Minibinder designs against a VPS37 C-terminal domain-containing protein

The target is a eukaryotic VPS37 C-terminal domain-containing protein, possibly a single domain of it.

Target sequence: MSRKQMHGSVDELQRLLKDKESYNAFFNSFDQVKTQNNLRDELRKETLQLARENLEKEQRISELRNQCTIIRTTELAAAEDRLAELERQKDEIMKSYSPAALLDKLQSTMAKLDEESEELHQKFLEKDIDLPTFVQKYKKLRAAHHKCALLHLSGKASLR

Starting minibinder: MSKAKKKIELLTKEEKKEFKRIMEVGLDNLDDEGEKEFVKLMSEKEKKGASPLFQRLALQVYIDAQQDKNSTPDPKEREKIKENYKKDVREVN

In silico complex, binder last:
Amino acid sequence: MSRKQMHGSVDELQRLLKDKESYNAFFNSFDQVKTQNNLRDELRKETLQLARENLEKEQRISELRNQCTIIRTTELAAAEDRLAELERQKDEIMKSYSPAALLDKLQSTMAKLDEESEELHQKFLEKDIDLPTFVQKYKKLRAAHHKCALLHLSGKASLR
Amino acid sequence: MSKAKKKIELLTKEEKKEFKRIMEVGLDNLDDEGEKEFVKLMSEKEKKGASPLFQRLALQVYIDAQQDKNSTPDPKEREKIKENYKKDVREVN
Repeated sequence: MSRKQMHGSVDELQRLLKDKESYNAFFNSFDQVKTQNNLRDELRKETLQLARENLEKEQRISELRNQCTIIRTTELAAAEDRLAELERQKDEIMKSYSPAALLDKLQSTMAKLDEESEELHQKFLEKDIDLPTFVQKYKKLRAAHHKCALLHLSGKASLR
Repeated sequence: MSKAKKKIELLTKEEKKEFKRIMEVGLDNLDDEGEKEFVKLMSEKEKKGASPLFQRLALQVYIDAQQDKNSTPDPKEREKIKENYKKDVREVN
């Protein structure tokens, strides 16, 4: 310690300058520590706020997913079932009005009209109806039969 | 006419002869006036003791011929229909 003090005024000035630098470094480091601590505190608050916001958003997302699940399992499923039933009904109707089904119905109607004509002939033979009544009713039955026969022939030609 | 042909075979020889005679004349006129005349003729035959089977068959053939004609708009095809019915009646044995 005493050997270093032999340089007198130069050593003292150098010591004071160094002490001033140490004093300034201490105060600067204290200000830097305060600034870093403030920045860390602000970042911590911001991070905590973002975490709270994310937790609230996650809760909102979960609620909306539950609502979507309820809609799918109730309203959408019921609408899909109704649509499937209506499509089944449409297909059944389309089959019963097919050209082949209509031609079969014409043949059945013609067969029924022939049966009614034969019943009418039997009533005339048994004298249950008179001649004018037989003629009038028989004409109507045969006119209807001829209309069905023409429609049947026309429909059969169209399928070729 | 094919269903009527089978039943016409059930008539007696005299009835078949009378059927051919009547239908040859009756099938000449298939309009409303011809029908009235034909029905009147059948009513007169009933009073003279014609069988109900004879009357039924004669009326059946006449009305079927009339309906075939009325369902056919072409005058040439109408004449063919009339002649076809007359031919079928002539071929009854």

Nothing here has been measured, and all structures and outcomes are computed predictions.

The first design makes the binder edit Gln67Thr, in helix 4, and scores above the start. Gln67 rests against target Ala143, whereas threonine meets target Arg142 and His146. A short, branched side chain may fit this stretch of target helix more snugly. The design becomes the reference, the best so far and the base for further edits.

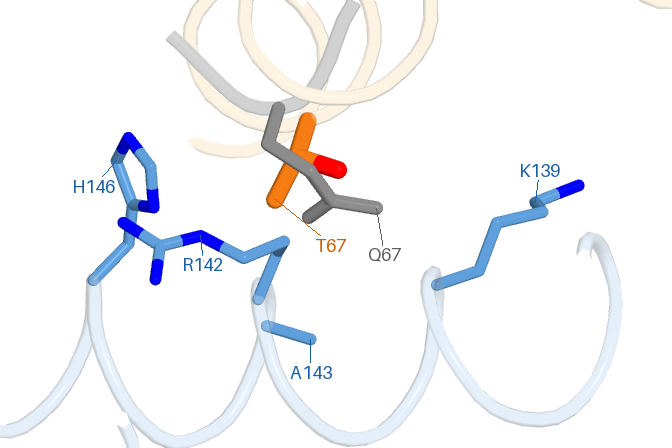
Gln67Thr, with the old side chain in gray, the new one in orange, and target Lys139, Arg142, Ala143 and His146 in blue. The close-ups each come from a single predicted structure, whose polar contacts are dashed; the text follows the consensus of the predictions, so the two can differ.

With Thr67Val, the design scores about level with the reference. Valine keeps the contact with target Arg142 and trades His146 for Ala143. Elsewhere, binder Leu59 takes over from binder Arg56 against target Phe124, and Arg56 loses its hydrogen bond to target His121. Valine resembles threonine but has no hydroxyl, so shape may matter more than polarity here. Thr67 stays, since edits are carried forward only when they score above the reference.

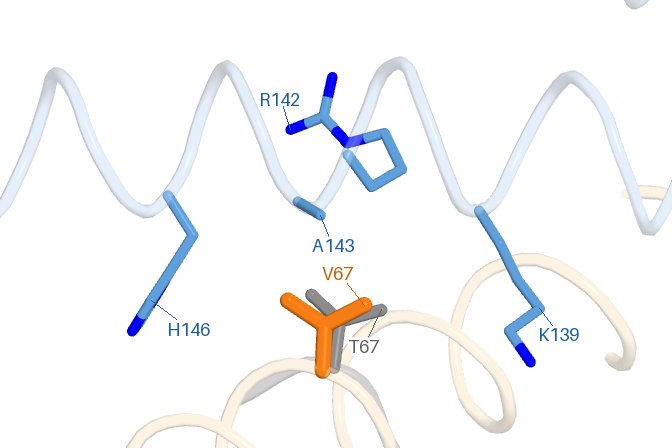
Thr67Val beside target Arg142, Ala143 and His146.

Gln66Glu, in helix 4, scores far below the reference. Gln66 only grazes target Lys139, and the edited binder cannot be placed reliably on the target. A glutamate might be expected to pair with that lysine, so the contacts do not explain the drop.

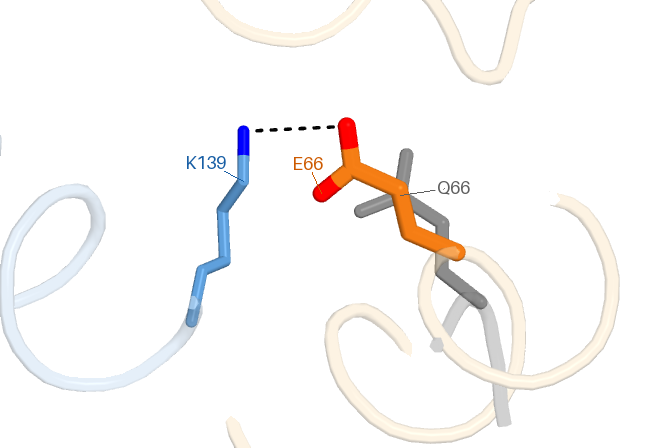
Gln66Glu near target Lys139.

The design with Ile63Tyr scores far below the reference. Ile63, in helix 4, sits against target Val135, Tyr138 and Lys139, while the tyrosine variant has no dependable bound structure. The long, rigid ring probably fits poorly in a space suited to a branched aliphatic side chain.

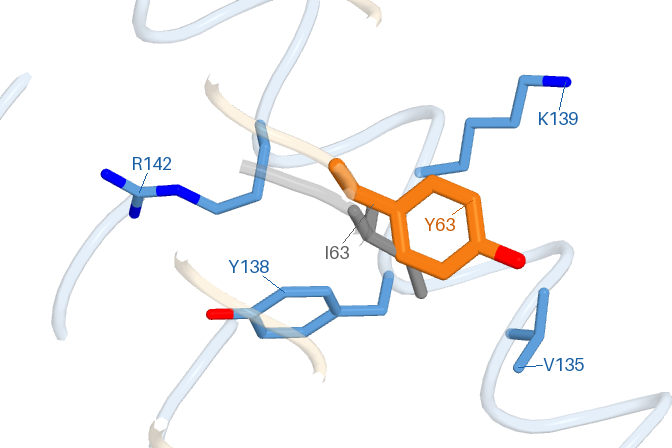
Ile63Tyr among target Val135, Tyr138, Lys139 and Arg142.

Together, Leu53Tyr and Ile63Lys in helix 4 score far below the reference. Binder Leu53 touches target Leu125, and Ile63 covers the patch around target Val135 and Tyr138. After the edits, the binder's position is uncertain. Burying a lysine's charge could be costly, as could the bulk of tyrosine, but the effects cannot be separated.

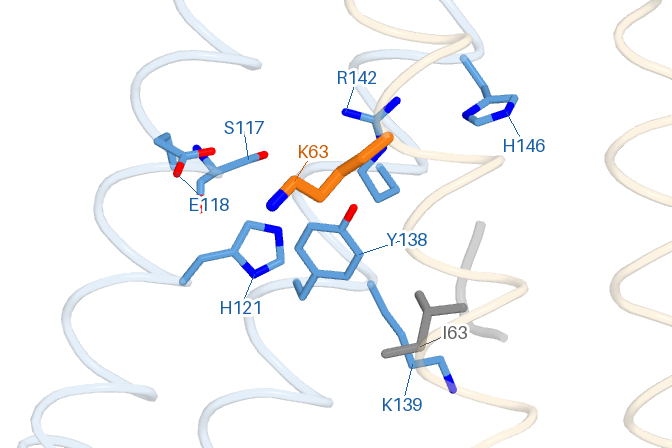
Ile63Lys laid onto the reference pose, with target residues including Tyr138, Lys139 and Arg142.

Glu35Asp, in helix 3, gives a design that scores far below the reference. Glu35 lies along target Lys139 and forms a salt bridge with it, and with aspartate no clear binding mode emerges. The charge is the same but the side chain is one carbon shorter, which suggests that reach matters.

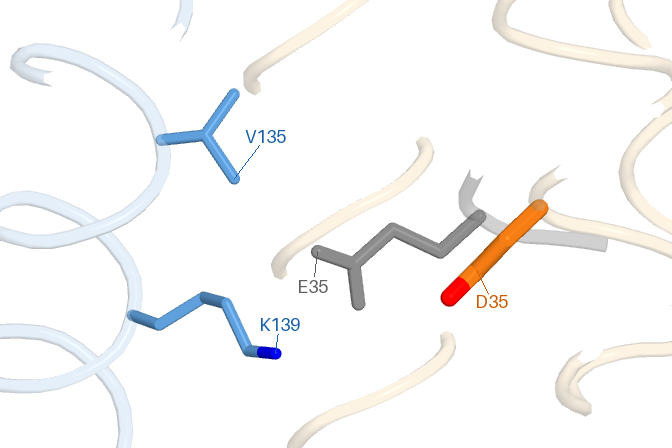
Glu35Asp overlaid on the reference pose beside target Val135 and Lys139.

With Pro52Leu, the binder scores far below the reference. Pro52, early in helix 4, leans on target Leu125, and the prediction leaves the leucine's contacts unresolved. Since leucine is also nonpolar, what is missed may be proline's compact ring or its restraint on the backbone.

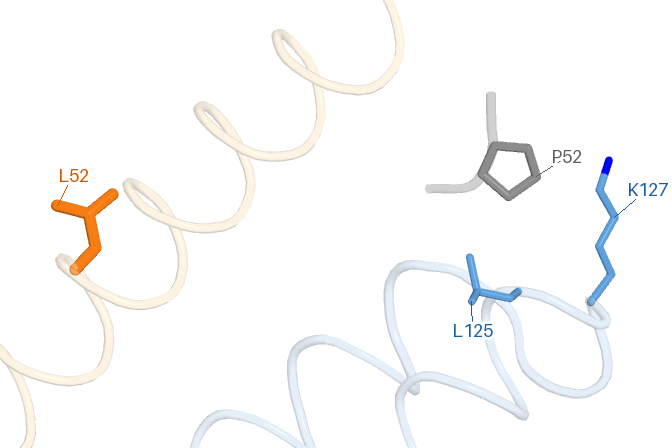
Pro52Leu laid onto the reference pose near target Leu125 and Lys127.

Gln55Glu, in helix 4, scores far below the reference. The neutral glutamine lies against target Phe124, whereas the glutamate variant finds no convincing placement. The two side chains are similar in size, so the likely problem is a negative charge losing water beside an aromatic, nonpolar surface.

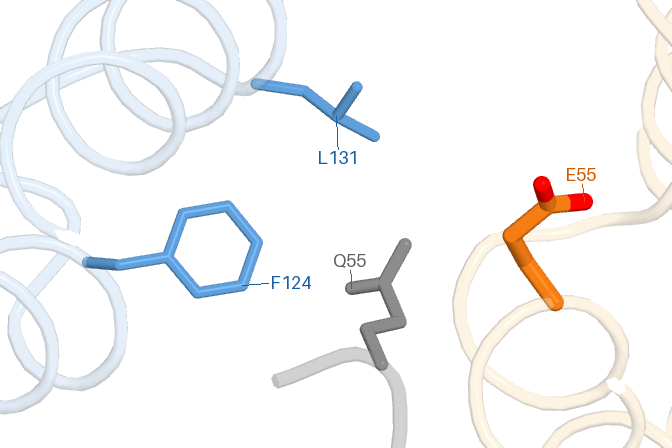
Gln55Glu overlaid on the reference pose with target Phe124 and Leu131.

Next comes Ile63Trp, which scores far below the reference. Isoleucine's contacts with target Val135, Tyr138 and Lys139 give way to a complex too uncertain to interpret. Tryptophan is larger still than tyrosine, and the two results suggest that the target helix leaves too little room here for an aromatic ring.

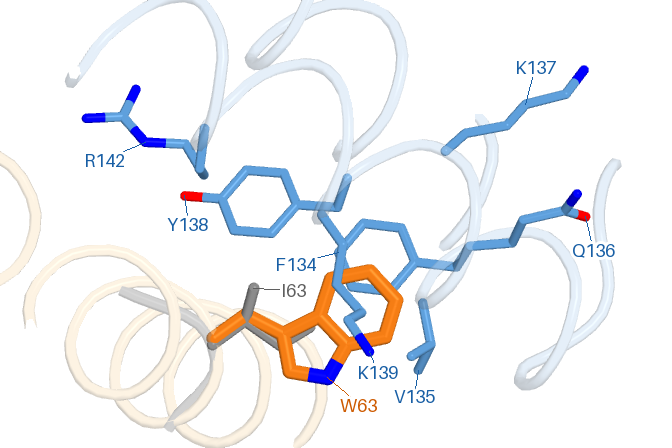
Ile63Trp laid onto the reference pose, with target residues including Val135, Tyr138 and Lys139.

A design combining Leu59Glu and Asp68His, both in helix 4, scores far below the reference. Binder Leu59 nestles among target Leu131, Phe134 and Val135, while binder Asp68 only brushes target His146. The variant has no trustworthy position on the target. A charge in that hydrophobic cluster is a plausible cause, though neither edit is tried alone.

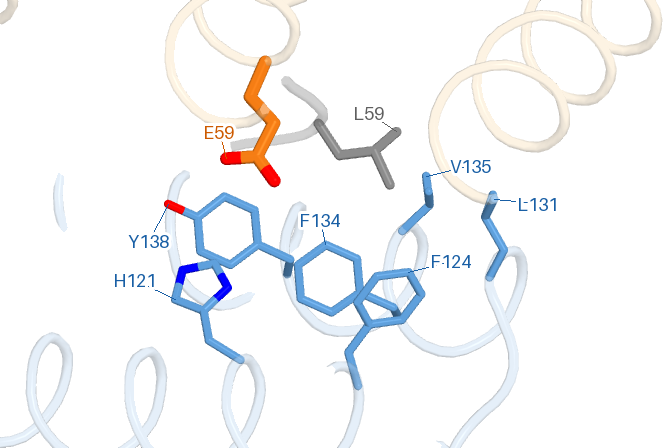
Leu59Glu overlaid on the reference pose, with target residues including Leu131, Phe134 and Val135.

Gln55Val scores above the reference. Valine contacts target Phe124 as glutamine does. The gain comes even though binder Val39 leaves target Leu131 and binder Arg56 loses its salt bridge to target Glu118. Valine ranks over glutamine and glutamine over glutamate, as would be expected if this spot prefers a nonpolar partner. The reference now carries Gln55Val and Gln67Thr.

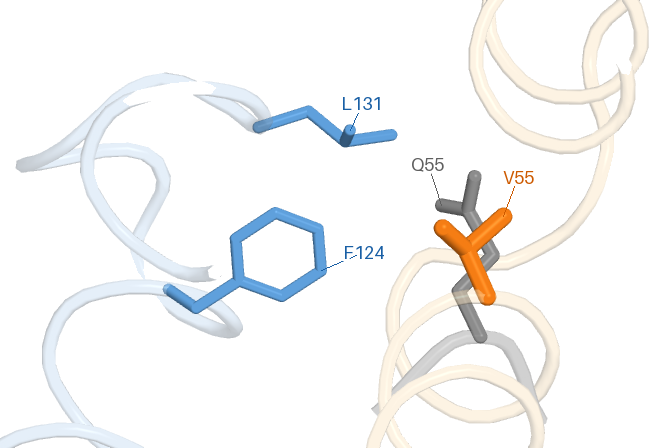
Gln55Val beside target Phe124 and Leu131.

With Asp64Ser and Thr67Trp, the design scores far below the reference. Binder Asp64, in helix 4, rests on target Tyr138, hydrogen bonds to it and forms a salt bridge with target Arg142. One turn along, Thr67 meets target Arg142 and His146. The new side chains cannot be located with any certainty. Serine lacks the charge for the salt bridge and tryptophan may crowd the target helix, so either or both could be responsible.

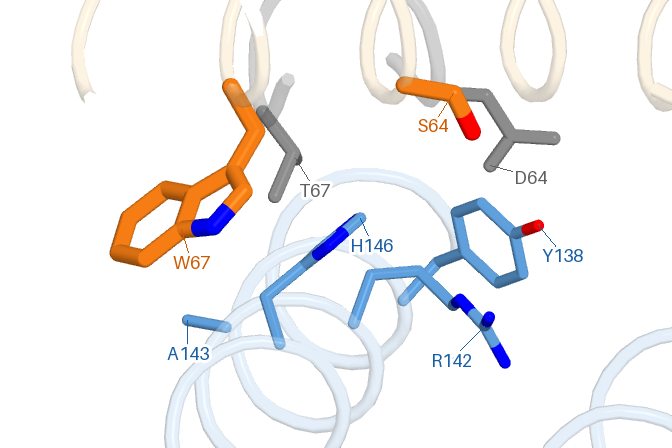
Asp64Ser and Thr67Trp with target Tyr138, Arg142, Ala143 and His146.

Leu59Phe paired with Asp64Glu scores far below the reference. Phenylalanine keeps leucine's contacts with target Leu131 and Val135 but loses Phe134. Glutamate gives up aspartate's links to target Tyr138 and Arg142 and finds no stable partner. Other contacts shift too: binder Arg56 regains its salt bridge to target Glu118, while binder Leu53, Thr67 and Ser71 part from target Leu125, Arg142 and His146, respectively. Both edits add size while keeping the general chemistry, and together they may upset how helix 4 is seated.

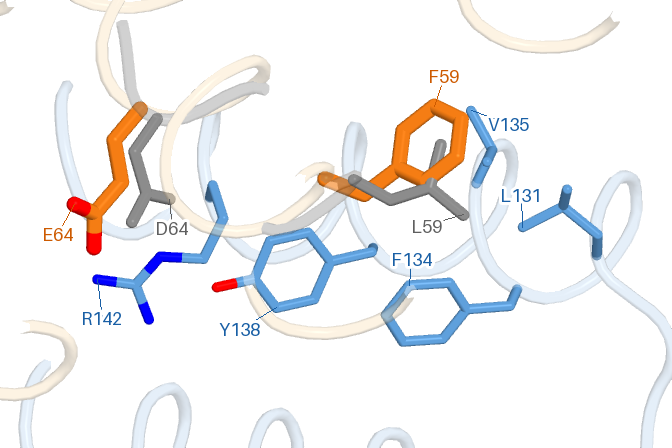
Leu59Phe and Asp64Glu with target Leu131, Phe134, Val135, Tyr138 and Arg142.

The design carrying Glu35Leu and Asp64Met scores far below the reference. Before the edits, the two binder acids form salt bridges with target Lys139 and Arg142, respectively, and afterward the binding arrangement is unclear. Nonpolar side chains cannot balance those positive charges, which probably accounts for the drop, although the share of each edit is unknown.

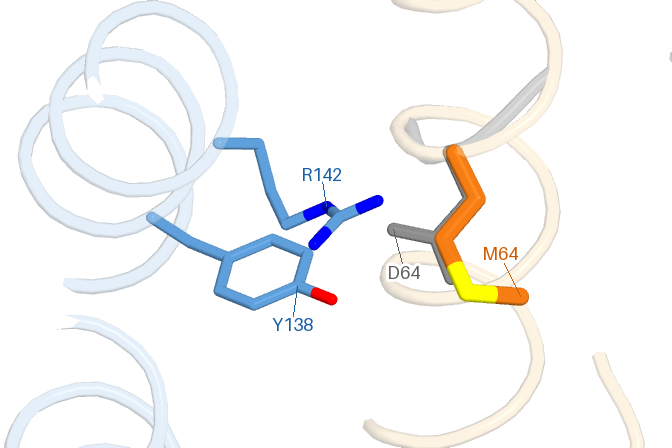
Asp64Met laid onto the reference pose near target Tyr138 and Arg142.

Glu46Ile in helix 3, together with Ile63Val, scores far below the reference. Glu46 skims target Phe124 and Leu131, whereas isoleucine settles against Phe124. Val63 keeps target Tyr138 and Lys139 and adds Arg142, but no longer reaches Val135. Among other shifts, the salt bridge to target Glu118 passes from binder Lys7 to Arg56, and binder Leu53 leaves target Leu125. Valine may underfill the space at position 63, but an effect of Glu46Ile cannot be excluded.

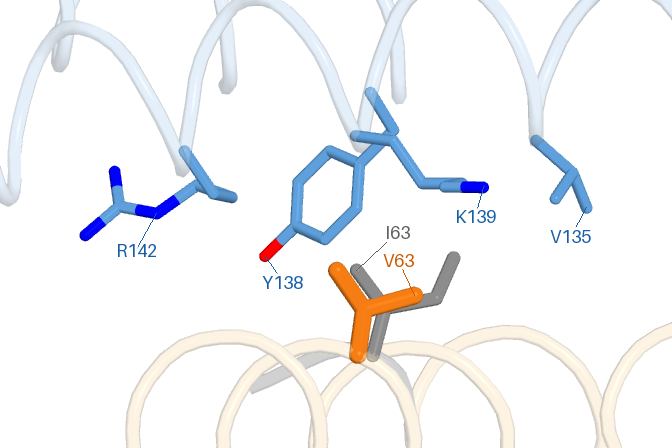
Ile63Val among target Val135, Tyr138, Lys139 and Arg142.

Asp68Lys scores about the same as the reference. Aspartate has only a marginal contact with target His146, and lysine lies more fully against it. Binder Ser71 loses its own contact with that histidine, while binder Val39 returns to target Leu131. Since reversing the charge changes so little, this position does not seem to need an acid. The reference keeps Asp68.

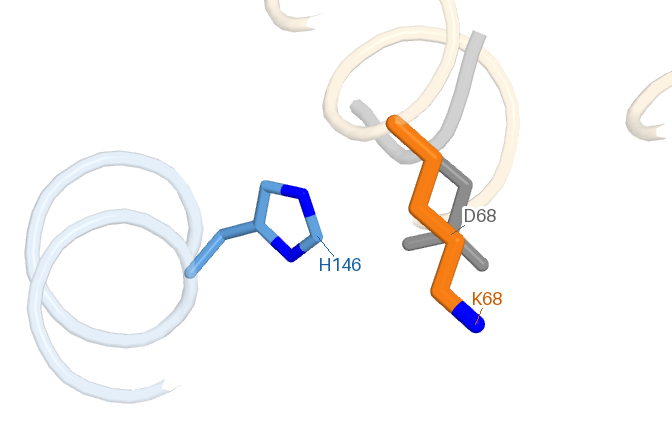
Asp68Lys next to target His146.

With Arg56Gly and Ser71Ala, both in helix 4, the design scores above the reference. Arg56 hydrogen bonds to target His121 and lies across His121, Phe124 and Leu125, while glycine makes only faint contact with target His121, Phe124 and Phe134. Alanine touches target His146 as serine does. Binder Lys7 now meets target His121 and hydrogen bonds to it, binder Gln60 replaces Asp64 as the hydrogen bond partner of target Tyr138, and binder Thr67 loses its packing against target His146. Removing the long arginine may make room for other side chains, and alanine may steady the helix, but neither edit can be credited alone. Both are kept.

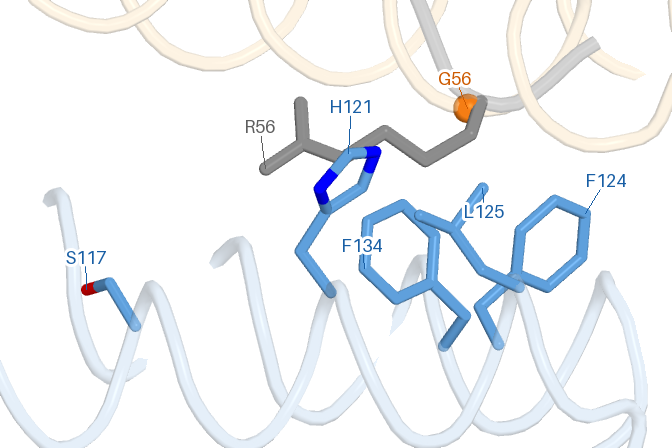
Arg56Gly with target Ser117, His121, Phe124, Leu125 and Phe134.

The best design overall carries Gln55Val, Arg56Gly, Gln67Thr and Ser71Ala. It scores far above the start, and its interface is predicted with confidence.

Final minibinder: MSKAKKKIELLTKEEKKEFKRIMEVGLDNLDDEGEKEFVKLMSEKEKKGASPLFVGLALQVYIDAQTDKNATPDPKEREKIKENYKKDVREVN

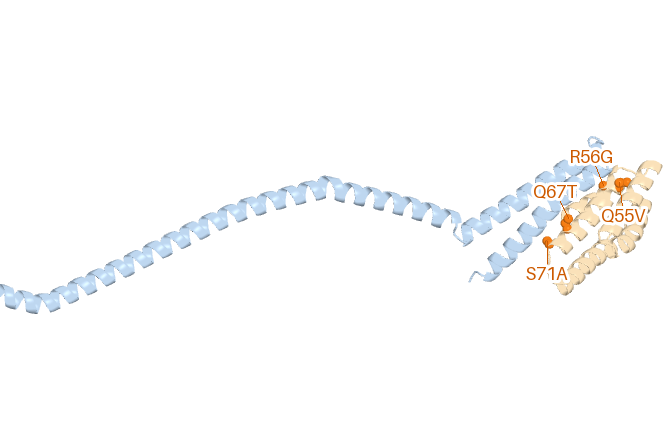
The whole final complex, with the target in pale blue, the binder in pale orange and the side chains that differ from the start as orange spheres.

Against this target, the predictions favor a binder whose helix 4 presents closely fitting nonpolar side chains. Binder Pro52 and Leu53 cover target Leu125, Val55 faces target Phe124, Leu59 sits among target Leu131, Phe134 and Val135, and Ile63 fills the space by target Val135 and Tyr138. Around this core, the favored designs keep acids of a particular length, with glutamate at binder position 35 for target Lys139 and aspartate at 64 for target Arg142. Binder Lys7 and Gln60 add polar contacts around target Glu118, His121 and Tyr138. A short, branched threonine or valine suits position 67, and position 68 accepts either aspartate or lysine. Glycine at 56 and alanine at 71 are favored as a pair.

The predictions argue against aromatic rings at binder position 63, glutamate at 55 or 66, leucine at 52 and a shorter acid at 35. Changes to Leu53, Leu59 and Asp64, and lysine or valine at 63, also look best avoided, though that evidence comes only from paired edits.